# A nanobody against a cupin domain

The target was a cupin-domain protein annotated as an (S)-ureidoglycine aminohydrolase, and the binder was a 126-residue nanobody. All structures here were computed, and all effects on binding were predicted from those models, with nothing measured.

Target sequence: MNNTTALTSAADADERWEPFVHEGVQVGEVHWLSQEIRDSGPVVSGLWRISAEAGAQLPYAVAGTEMFQVLEGEAVLEQVDGTSIKLVPGVIISLPDGYTATWRTSSDFKKFFVVA

Starting nanobody: QVQLQESGGGLVQAGGSLRLSCAASERILDYLPMGWFRQGPGKEREFAAAISSSNGRTYYADSVKGRFTISRDNDKNTVYLQMNSLKPDDTAVYYCAASQDSWWPLNLRKRDGFYWGQGTQVTVSS

The two are predicted to dock like this:
């Protein structure tokens, strides 16, 4: 692993989108910027996208702390206590380890994320 | 349906080398991190090495860094573990693992979140 080489734009990284898989099932696509393991646990980052149809209703679960910024589209995180978080382009959110919700979108969606 | 089959284990003298292989049965595993755990006598299964799905980045437990090298060949659906400078403490059953998620699970000591092989014994004599 070359930890001294910066990954900058998509032009400097592999532009490929690949299946994003959760519990053996594809839920969208990912373009990875980093996939590292540190003493504190895995550190991953990249872009995630999902079509309106595929993202209509998903169980959402976070392992590690996730921060993301919405780049395109809109979504809602429906929380177990009955509240909702509206996600629109530009929103930045931090979700703690063990967070769960129901993810819903009616639009094609894309975000930049980091999980650490 | 997902099957991982390890091979390459055996008996080796201290200071020697072995290469383990893990053949995966499903193409979806090309997009998932894969790796190796090991379980020594009387010990819990512990993380040894992992390799990412997209860029070949590798991760190692401190106890094996510099001695073990993980690699993958997606055309053959196979992950390899080259083990050099083997020590008696490396004696263990080595298990191939594939993540059920597109990233490696945060708690490396948990068995949840992986597909598992049946294991291959590596014995390092002094």
């Amino acid at each position: 692993m070359n930890n001294t080489t910066a990954l900058t734009s998509a032009a400097d990284a592999d532009e490929r989108w690949e299946p994003f898989v959760h519990e053996g099932v594809q839920v969208g696509e990912v373009h990875w910027l980093s996939q590292e393991i540190r003493d504190s646990g895995p550190v991953v980052s990249g872009l995630w996208r999902i079509s309106a149809e595929a993202g209509a209703q998903l169980p959402y679960a976070v392992a590690g702390t996730e921060m993301f910024q919405v780049l395109e589209g809109e979504a809602v995180l429906e929380q177990v206590d009955g509240t909702s978080i509206k996600l629109v382009p530009g929103v930045i959110i931090s979700l703690p380890d063990g967070y769960t919700a129901t993810w819903r979108t009616s639009s094609d969606f894309k975000k930049f994320f980091v999980v650490a | 349906q997902v099957q991982l089959q390890e091979s390459g284990g055996g008996l080796v003298q201290a200071g020697g080398s072995l290469r383990l292989s893990c053949a995966a049965s499903e193409r979806i595993l090309d997009y998932l991190p894969m790796g190796w755990f090991r379980q020594g006598p009387g010990k819990e299964r512990e993380f040894a090495a992992a390799i990412s799905s997209s860029n070949g980045r590798t991760y190692y437990a401190d106890s094996v860094k510099g001695r073990f090298t993980i690699s993958r060949d997606n055309d053959k659906n196979t992950v390899y573990l080259q083990m050099n400078s083997l020590k008696p403490d490396d004696t263990a059953v080595y298990y191939c693992a594939a993540s059920q998620d597109s990233w490696w699970p945060l708690n490396l000591r948990k068995r949840d979140g992986f597909y598992w092989g049946q294991g291959t014994q590596v014995t390092v004599s002094s």

Numbering runs sequentially along each chain, without an antibody scheme. The site on the target comprised an exposed stretch from Glu18 to Gly24, the segment from Gln35 to Ile37, and the neighbouring strand surface. All three of the nanobody's CDR loops touched it. Each round mutated the reference, meaning the best nanobody so far, and was judged against it.

## CDR2 and CDR3 across the site

Round 1 was S52I/S102F. Binder Ser52 only grazed target Gln35, while Ser102 lay against target Phe20 and hydrogen-bonded to the Val21 backbone. Relative to the reference, predicted binding deteriorated sharply. No reliable pose emerged, perhaps because a phenyl ring cannot fit where two backbones approach so closely.

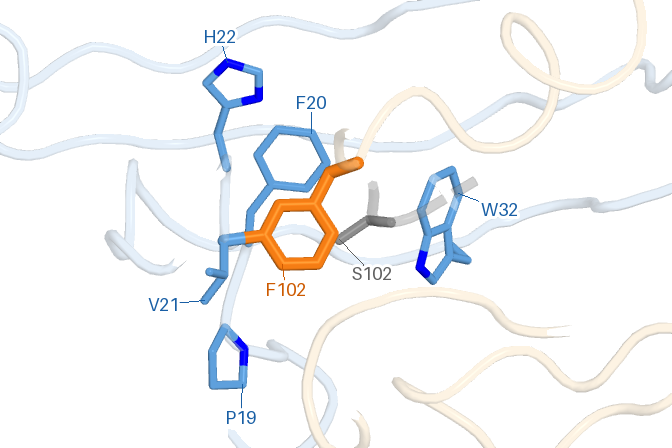
S102F near target Phe20, Val21 and His22, with the old side chain gray, the new one orange and target residues blue. Here and below, any dashes link polar atoms that lie close in one sampled model; the description keeps to bonds found in a majority of the models.

Round 2 introduced S54R/N55D/R57K/W103A. Binder Ser54 hydrogen-bonded to target Gln35, Asn55 had no steady partner, Arg57 brushed the target, and Trp103 rested on target Phe20 and Val44. This binder was predicted to be far looser, and it could not be placed with confidence. Stripping a large hydrophobic side chain down to alanine was a plausible cause, though the mutations could not be separated.

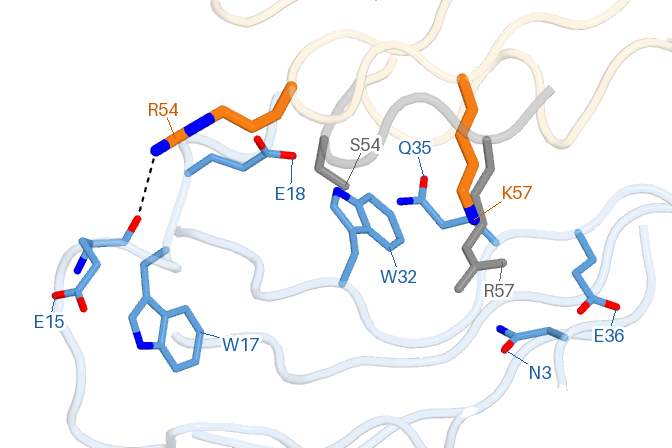
S54R and R57K with target Trp17, Glu18, Gln35 and Glu36.

Round 3 tried D101W/S102R/L106M. Binder Asp101 hydrogen-bonded to target His22 and the Glu23 backbone, Ser102 paired with target Val21, and Leu106 skimmed target Pro42 and Ala63. For predicted binding, the combination was highly detrimental. Again the pose was uncertain, and two bulky residues may have disrupted the hydrogen bonding along the target's strand.

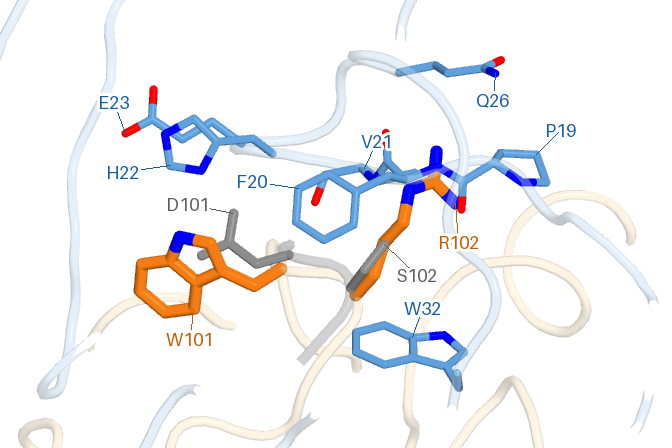
D101W and S102R, laid onto the earlier design's pose, beside target Phe20 to Glu23.

Round 4 made S52Y/R57K, at binder positions that only lightly touched the target around Gln35. Afterwards the predicted affinity was higher, and the variant became the reference. Tyr52 lay across target Gln35, Glu36 and Ile37, and binder Trp103 gained target Pro42, although Tyr59 lost a hydrogen bond. Lys57 stayed peripheral, so the ring probably helped by covering surface that serine could not reach.

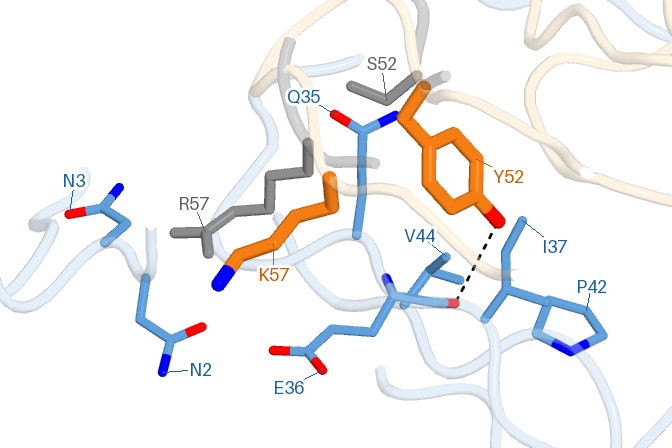
S52Y and R57K with target Gln35, Glu36 and Ile37.

Round 5 combined L32F/D101S/W104F. Binder Leu32 touched target Val21, Asp101 held target His22, and Trp104 had leaned on target Ile37 in the starting model. The change greatly decreased the predicted affinity. With no dependable pose to inspect, losing the carboxylate beside His22 was just one candidate explanation.

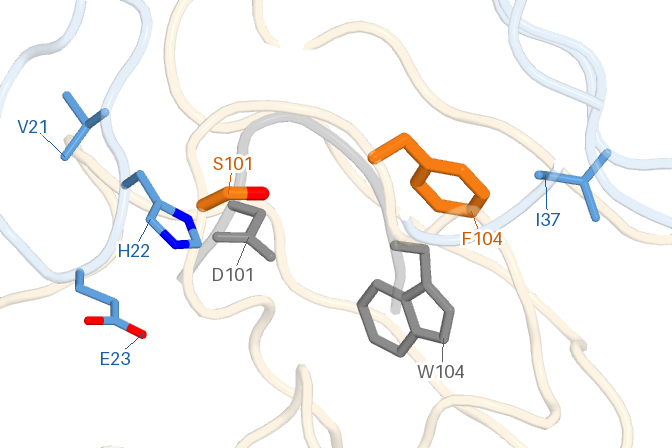
D101S and W104F with target Val21, His22, Glu23 and Ile37.

Round 6 was D101E/W103M/P105I. Binder Asp101 bonded to target His22 and Glu23, Trp103 covered target Phe20, Pro42 and Val44, and Pro105 made no lasting contact. The variant was predicted to associate much more readily and took over as the reference. In a shifted pose, Glu101 kept the aspartate's hydrogen bonds, Met103 reached target Phe20, Trp32, Val44 and Phe113, and Ile105 met target Gln35, Ile37, Pro42 and Val44. Framework Phe47 also settled against target Ile37. The two aliphatic side chains seemed to fill this largely hydrophobic surface better, but neither was tested alone.

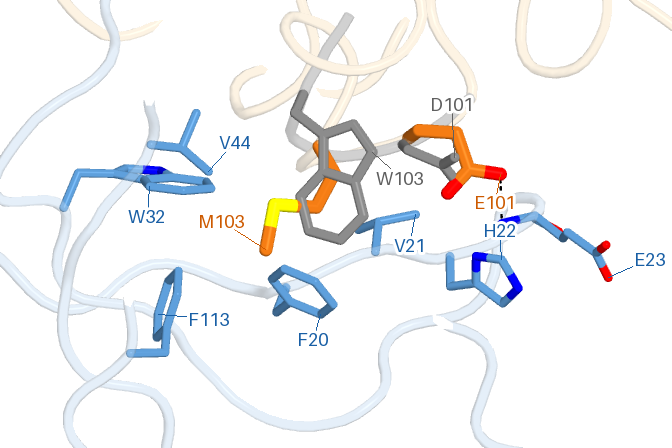
W103M and D101E with target Phe20, His22, Trp32, Val44 and Phe113.

## CDR1 and the strand from Glu18 to His22

Round 7 introduced Y31M/Y52R. Binder Tyr31 lay on target Glu18 and Pro19, and Tyr52 now hydrogen-bonded to target Gln35. Predicted binding fell far below that of the reference. Met31 touched target Val21 instead, and Arg52 formed a salt bridge with target Glu18. An exposed ion pair may have been poor compensation for giving up both tyrosines.

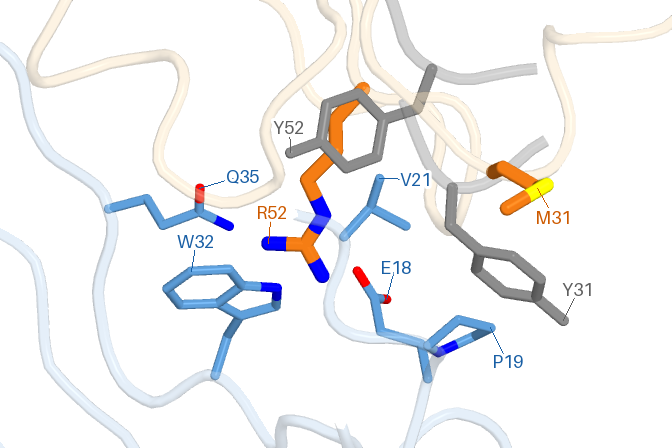
Y31M and Y52R with target Glu18, Pro19, Val21 and Gln35.

Round 8, Y31F/S102A, removed a hydroxyl from binder Tyr31, over target Glu18 and Pro19, and another from Ser102, beside target Phe20 and Val21. The binder was expected to be much looser, and no convincing pose remained. Alanine could hardly clash, so the serine's hydrogen bond to the Val21 backbone may have mattered as well as its size. The tyrosine hydroxyl could also have contributed.

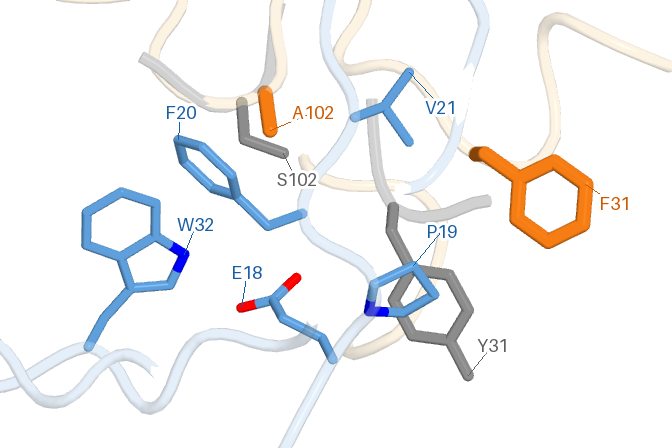
Y31F and S102A with target Glu18, Pro19, Phe20 and Val21.

Round 9 tried Y31G/E101V, replacing the binder's ring on target Pro19 and its carboxylate at target His22. The pair was strongly detrimental to modelled binding and left the pose unresolved. Glycine offers no side chain for packing and valine none for hydrogen bonding, so both ends of this stretch probably lost their hold.

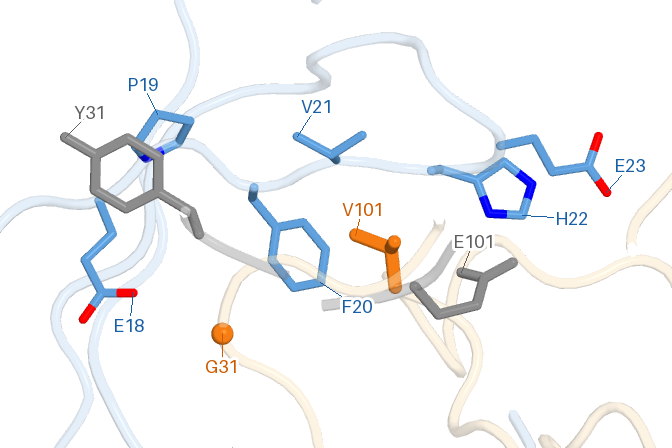
Y31G and E101V along target Glu18 to Glu23.

## CDR3 and the surface around Val44

Round 10 made E101S/I105L/K110R/D112E. Binder Glu101 bonded to target His22, Ile105 sat among target Gln35, Ile37, Pro42 and Val44, Lys110 grazed target Ala63, and Asp112 had no steady contact. The resulting predicted affinity was much lower. Ser101 kept the bond to the Glu23 backbone but lost the one to His22, and Leu105 only brushed Ile37. Positions 110 and 112 stayed peripheral, which suggested that the lost hydrogen bond and leucine's different branching were responsible.

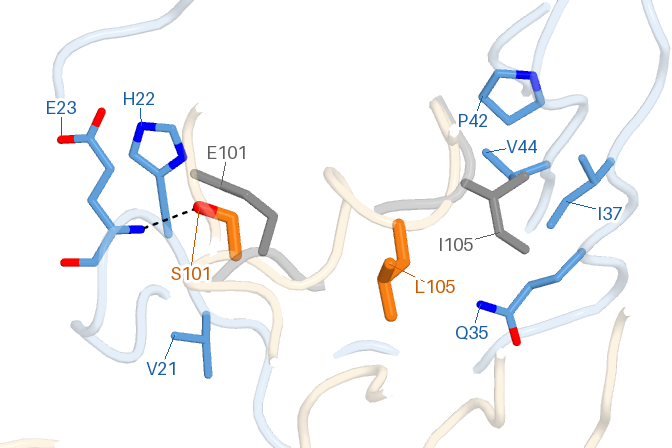
I105L and E101S with target His22, Glu23, Ile37, Pro42 and Val44.

Round 11 was L106I/L108F. In the reference, binder Leu106 contacted target Pro42, Val44 and Val115, and Leu108 contacted target Ile37. The change decreased the computed affinity considerably. Ile106 kept Pro42 but traded both valines for Ala63, while Phe108 stayed on Ile37. A new salt bridge from binder Lys57 to target Glu36 did not make up the difference. Branching nearer the backbone may have limited the reach of residue 106.

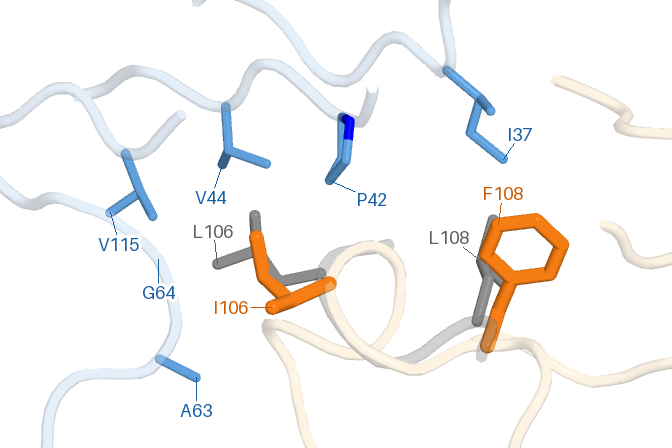
L106I and L108F with target Ile37, Pro42, Val44, Ala63 and Val115.

Round 12 combined M103Y/L106V/K110I. Binder Met103 lay among target Phe20, Trp32, Val44 and Phe113, Leu106 extended to target Val115, and Lys110 skimmed target Ala63. This variant was predicted to associate far less readily. The pose moved, Tyr103 exchanged Phe113 for Val115, and neither Val106 nor Ile110 kept a steady contact. Valine was probably too short, and a rigid ring at 103 may have fitted less well than methionine.

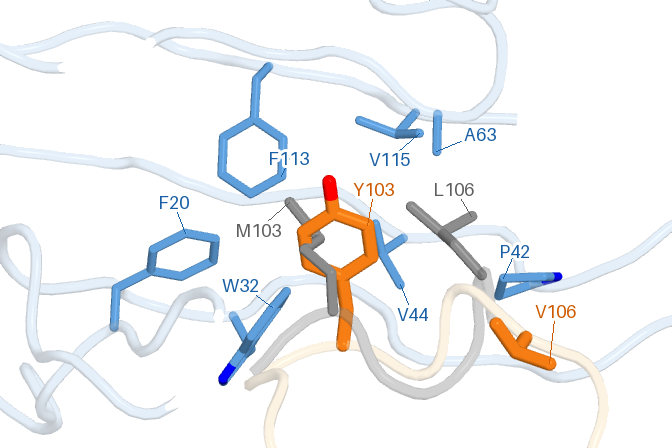
M103Y and L106V with target Phe20, Trp32, Val44, Phe113 and Val115.

## The three loops along Trp17 to Gly24

Round 13 introduced S53G/S54R/Y59F/Q100E. Binder Ser53 and Ser54 had no steady contacts by then, Tyr59 bonded to target Gln35 and touched Ile37, and the Gln100 backbone paired with target Glu23 and Gly24. Predicted binding improved, making this the new reference. Arg54 hydrogen-bonded to the target's Trp17 backbone and lay along Glu18, bonding to it through its own backbone. Binder Tyr52 moved onto target Trp32, Phe59 retained the packing of tyrosine, and Glu100 kept the backbone pairing while resting on Gly24. The new CDR2 contacts probably outweighed the approach of binder Glu101 to the like-charged target Glu23. S54R had also been present in round 2, so that loss may have come from its companions.

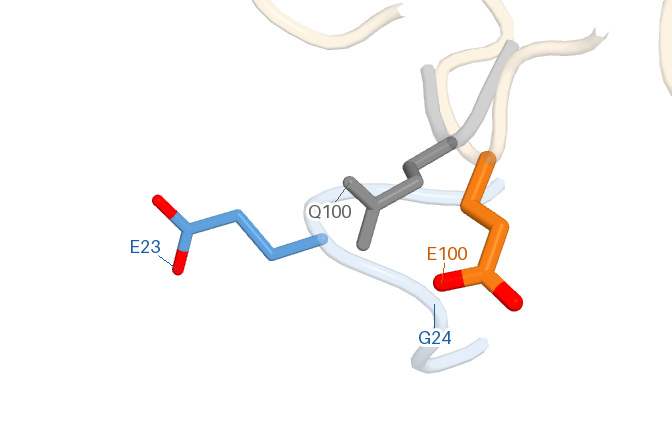
Q100E beside target Glu23 and Gly24.

Round 14 tried E101K/S102L/I105W. Binder Glu101 held target His22, Ser102 paired with target Val21, and Ile105 touched target Gln35, Pro42 and Val44. The variant was predicted to be a far looser binder, with no trustworthy pose. Lysine might have suited the nearby Glu23, but it cannot accept a hydrogen bond, and the other two mutations likely crowded the interface.

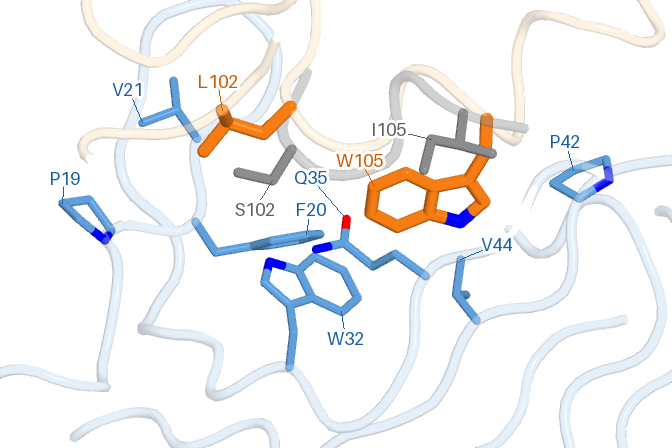
I105W and S102L with target Phe20, Val21, Gln35, Pro42 and Val44.

Round 15 was Y31V/S102V. Binder Tyr31 now covered target Pro19 and Val21, next to the backbone pairing made by Ser102. These mutations were very detrimental to predicted binding. The complex could not be modelled with confidence, as after every other replacement of Ser102, although that serine was never changed alone.

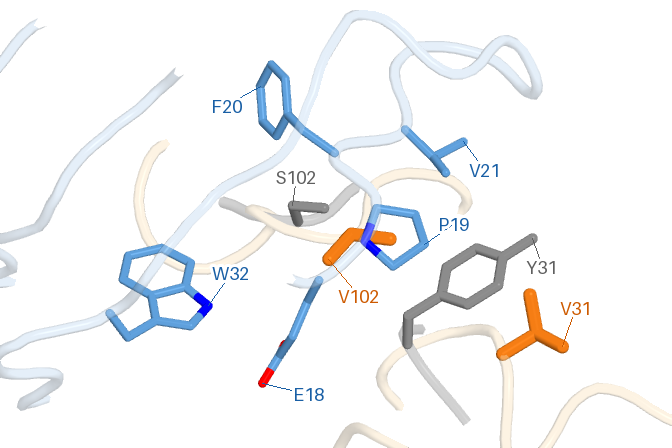
Y31V and S102V with target Pro19, Phe20 and Val21.

Round 16 made Y31K/L32D/R54D. Binder Tyr31 lay on target Pro19 and Val21, Leu32 on Val21, and Arg54 against target Trp17 and Glu18. After these mutations the predicted affinity was lower. Lys31 retained only Pro19, Asp32 made no steady contact, and Asp54 placed a negative charge near target Glu18. Uncovering Val21 and introducing repulsion could both have contributed.

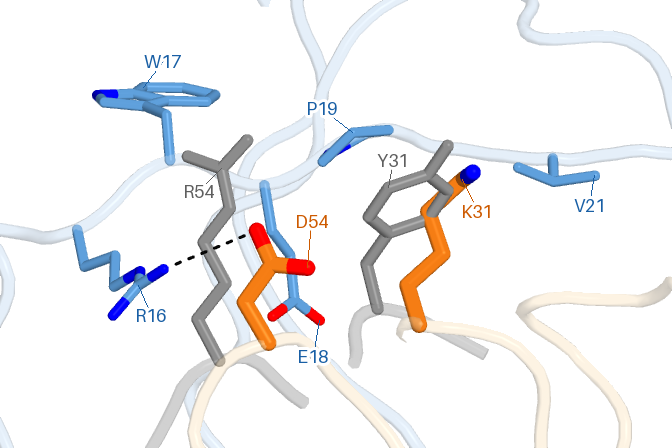
R54D and Y31K with target Trp17, Glu18, Pro19 and Val21.

## The whole interface

The best design was that of round 13, which carried forward the mutations of rounds 4 and 6 to give S52Y/S53G/S54R/R57K/Y59F/Q100E/D101E/W103M/P105I. It had a confidently modelled interface and was predicted to bind far better than the starting nanobody.

Final nanobody: QVQLQESGGGLVQAGGSLRLSCAASERILDYLPMGWFRQGPGKEREFAAAIYGRNGKTFYADSVKGRFTISRDNDKNTVYLQMNSLKPDDTAVYYCAASEESMWILNLRKRDGFYWGQGTQVTVSS

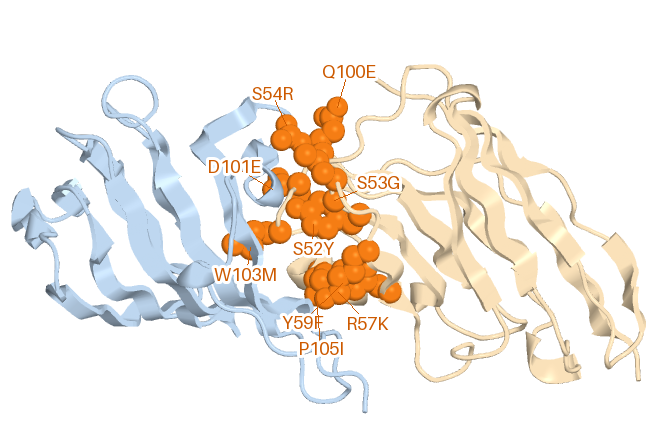
The final complex, with the target pale blue, the binder pale orange and side chains that differ from the start as orange spheres.

The predictions favored a CDR3 whose backbone paired with target Val21, Glu23 and Gly24, with an acidic residue at binder position 101 for target His22 and serine at 102. Beside these, they favored aliphatic side chains of particular shapes: binder Met103 for target Phe20, Trp32 and Phe113, Ile105 for target Pro42 and Val44, and Leu106 for target Val115. Around that core, binder Tyr31 and Leu32 covered target Pro19 and Val21, Tyr52 met target Trp32 and Gln35, and Arg54 engaged target Trp17 and Glu18. Binder Phe47, Phe59 and Leu108 surrounded target Ile37.

The predictions disfavored variants that replaced binder Tyr31 or Ser102, lost the carboxylate at 101, put alanine or tyrosine at 103, swapped Ile105 or Leu106 for even a close relative, or set an acid beside target Glu18. Because mutations always came in groups, each of these preferences remains an inference.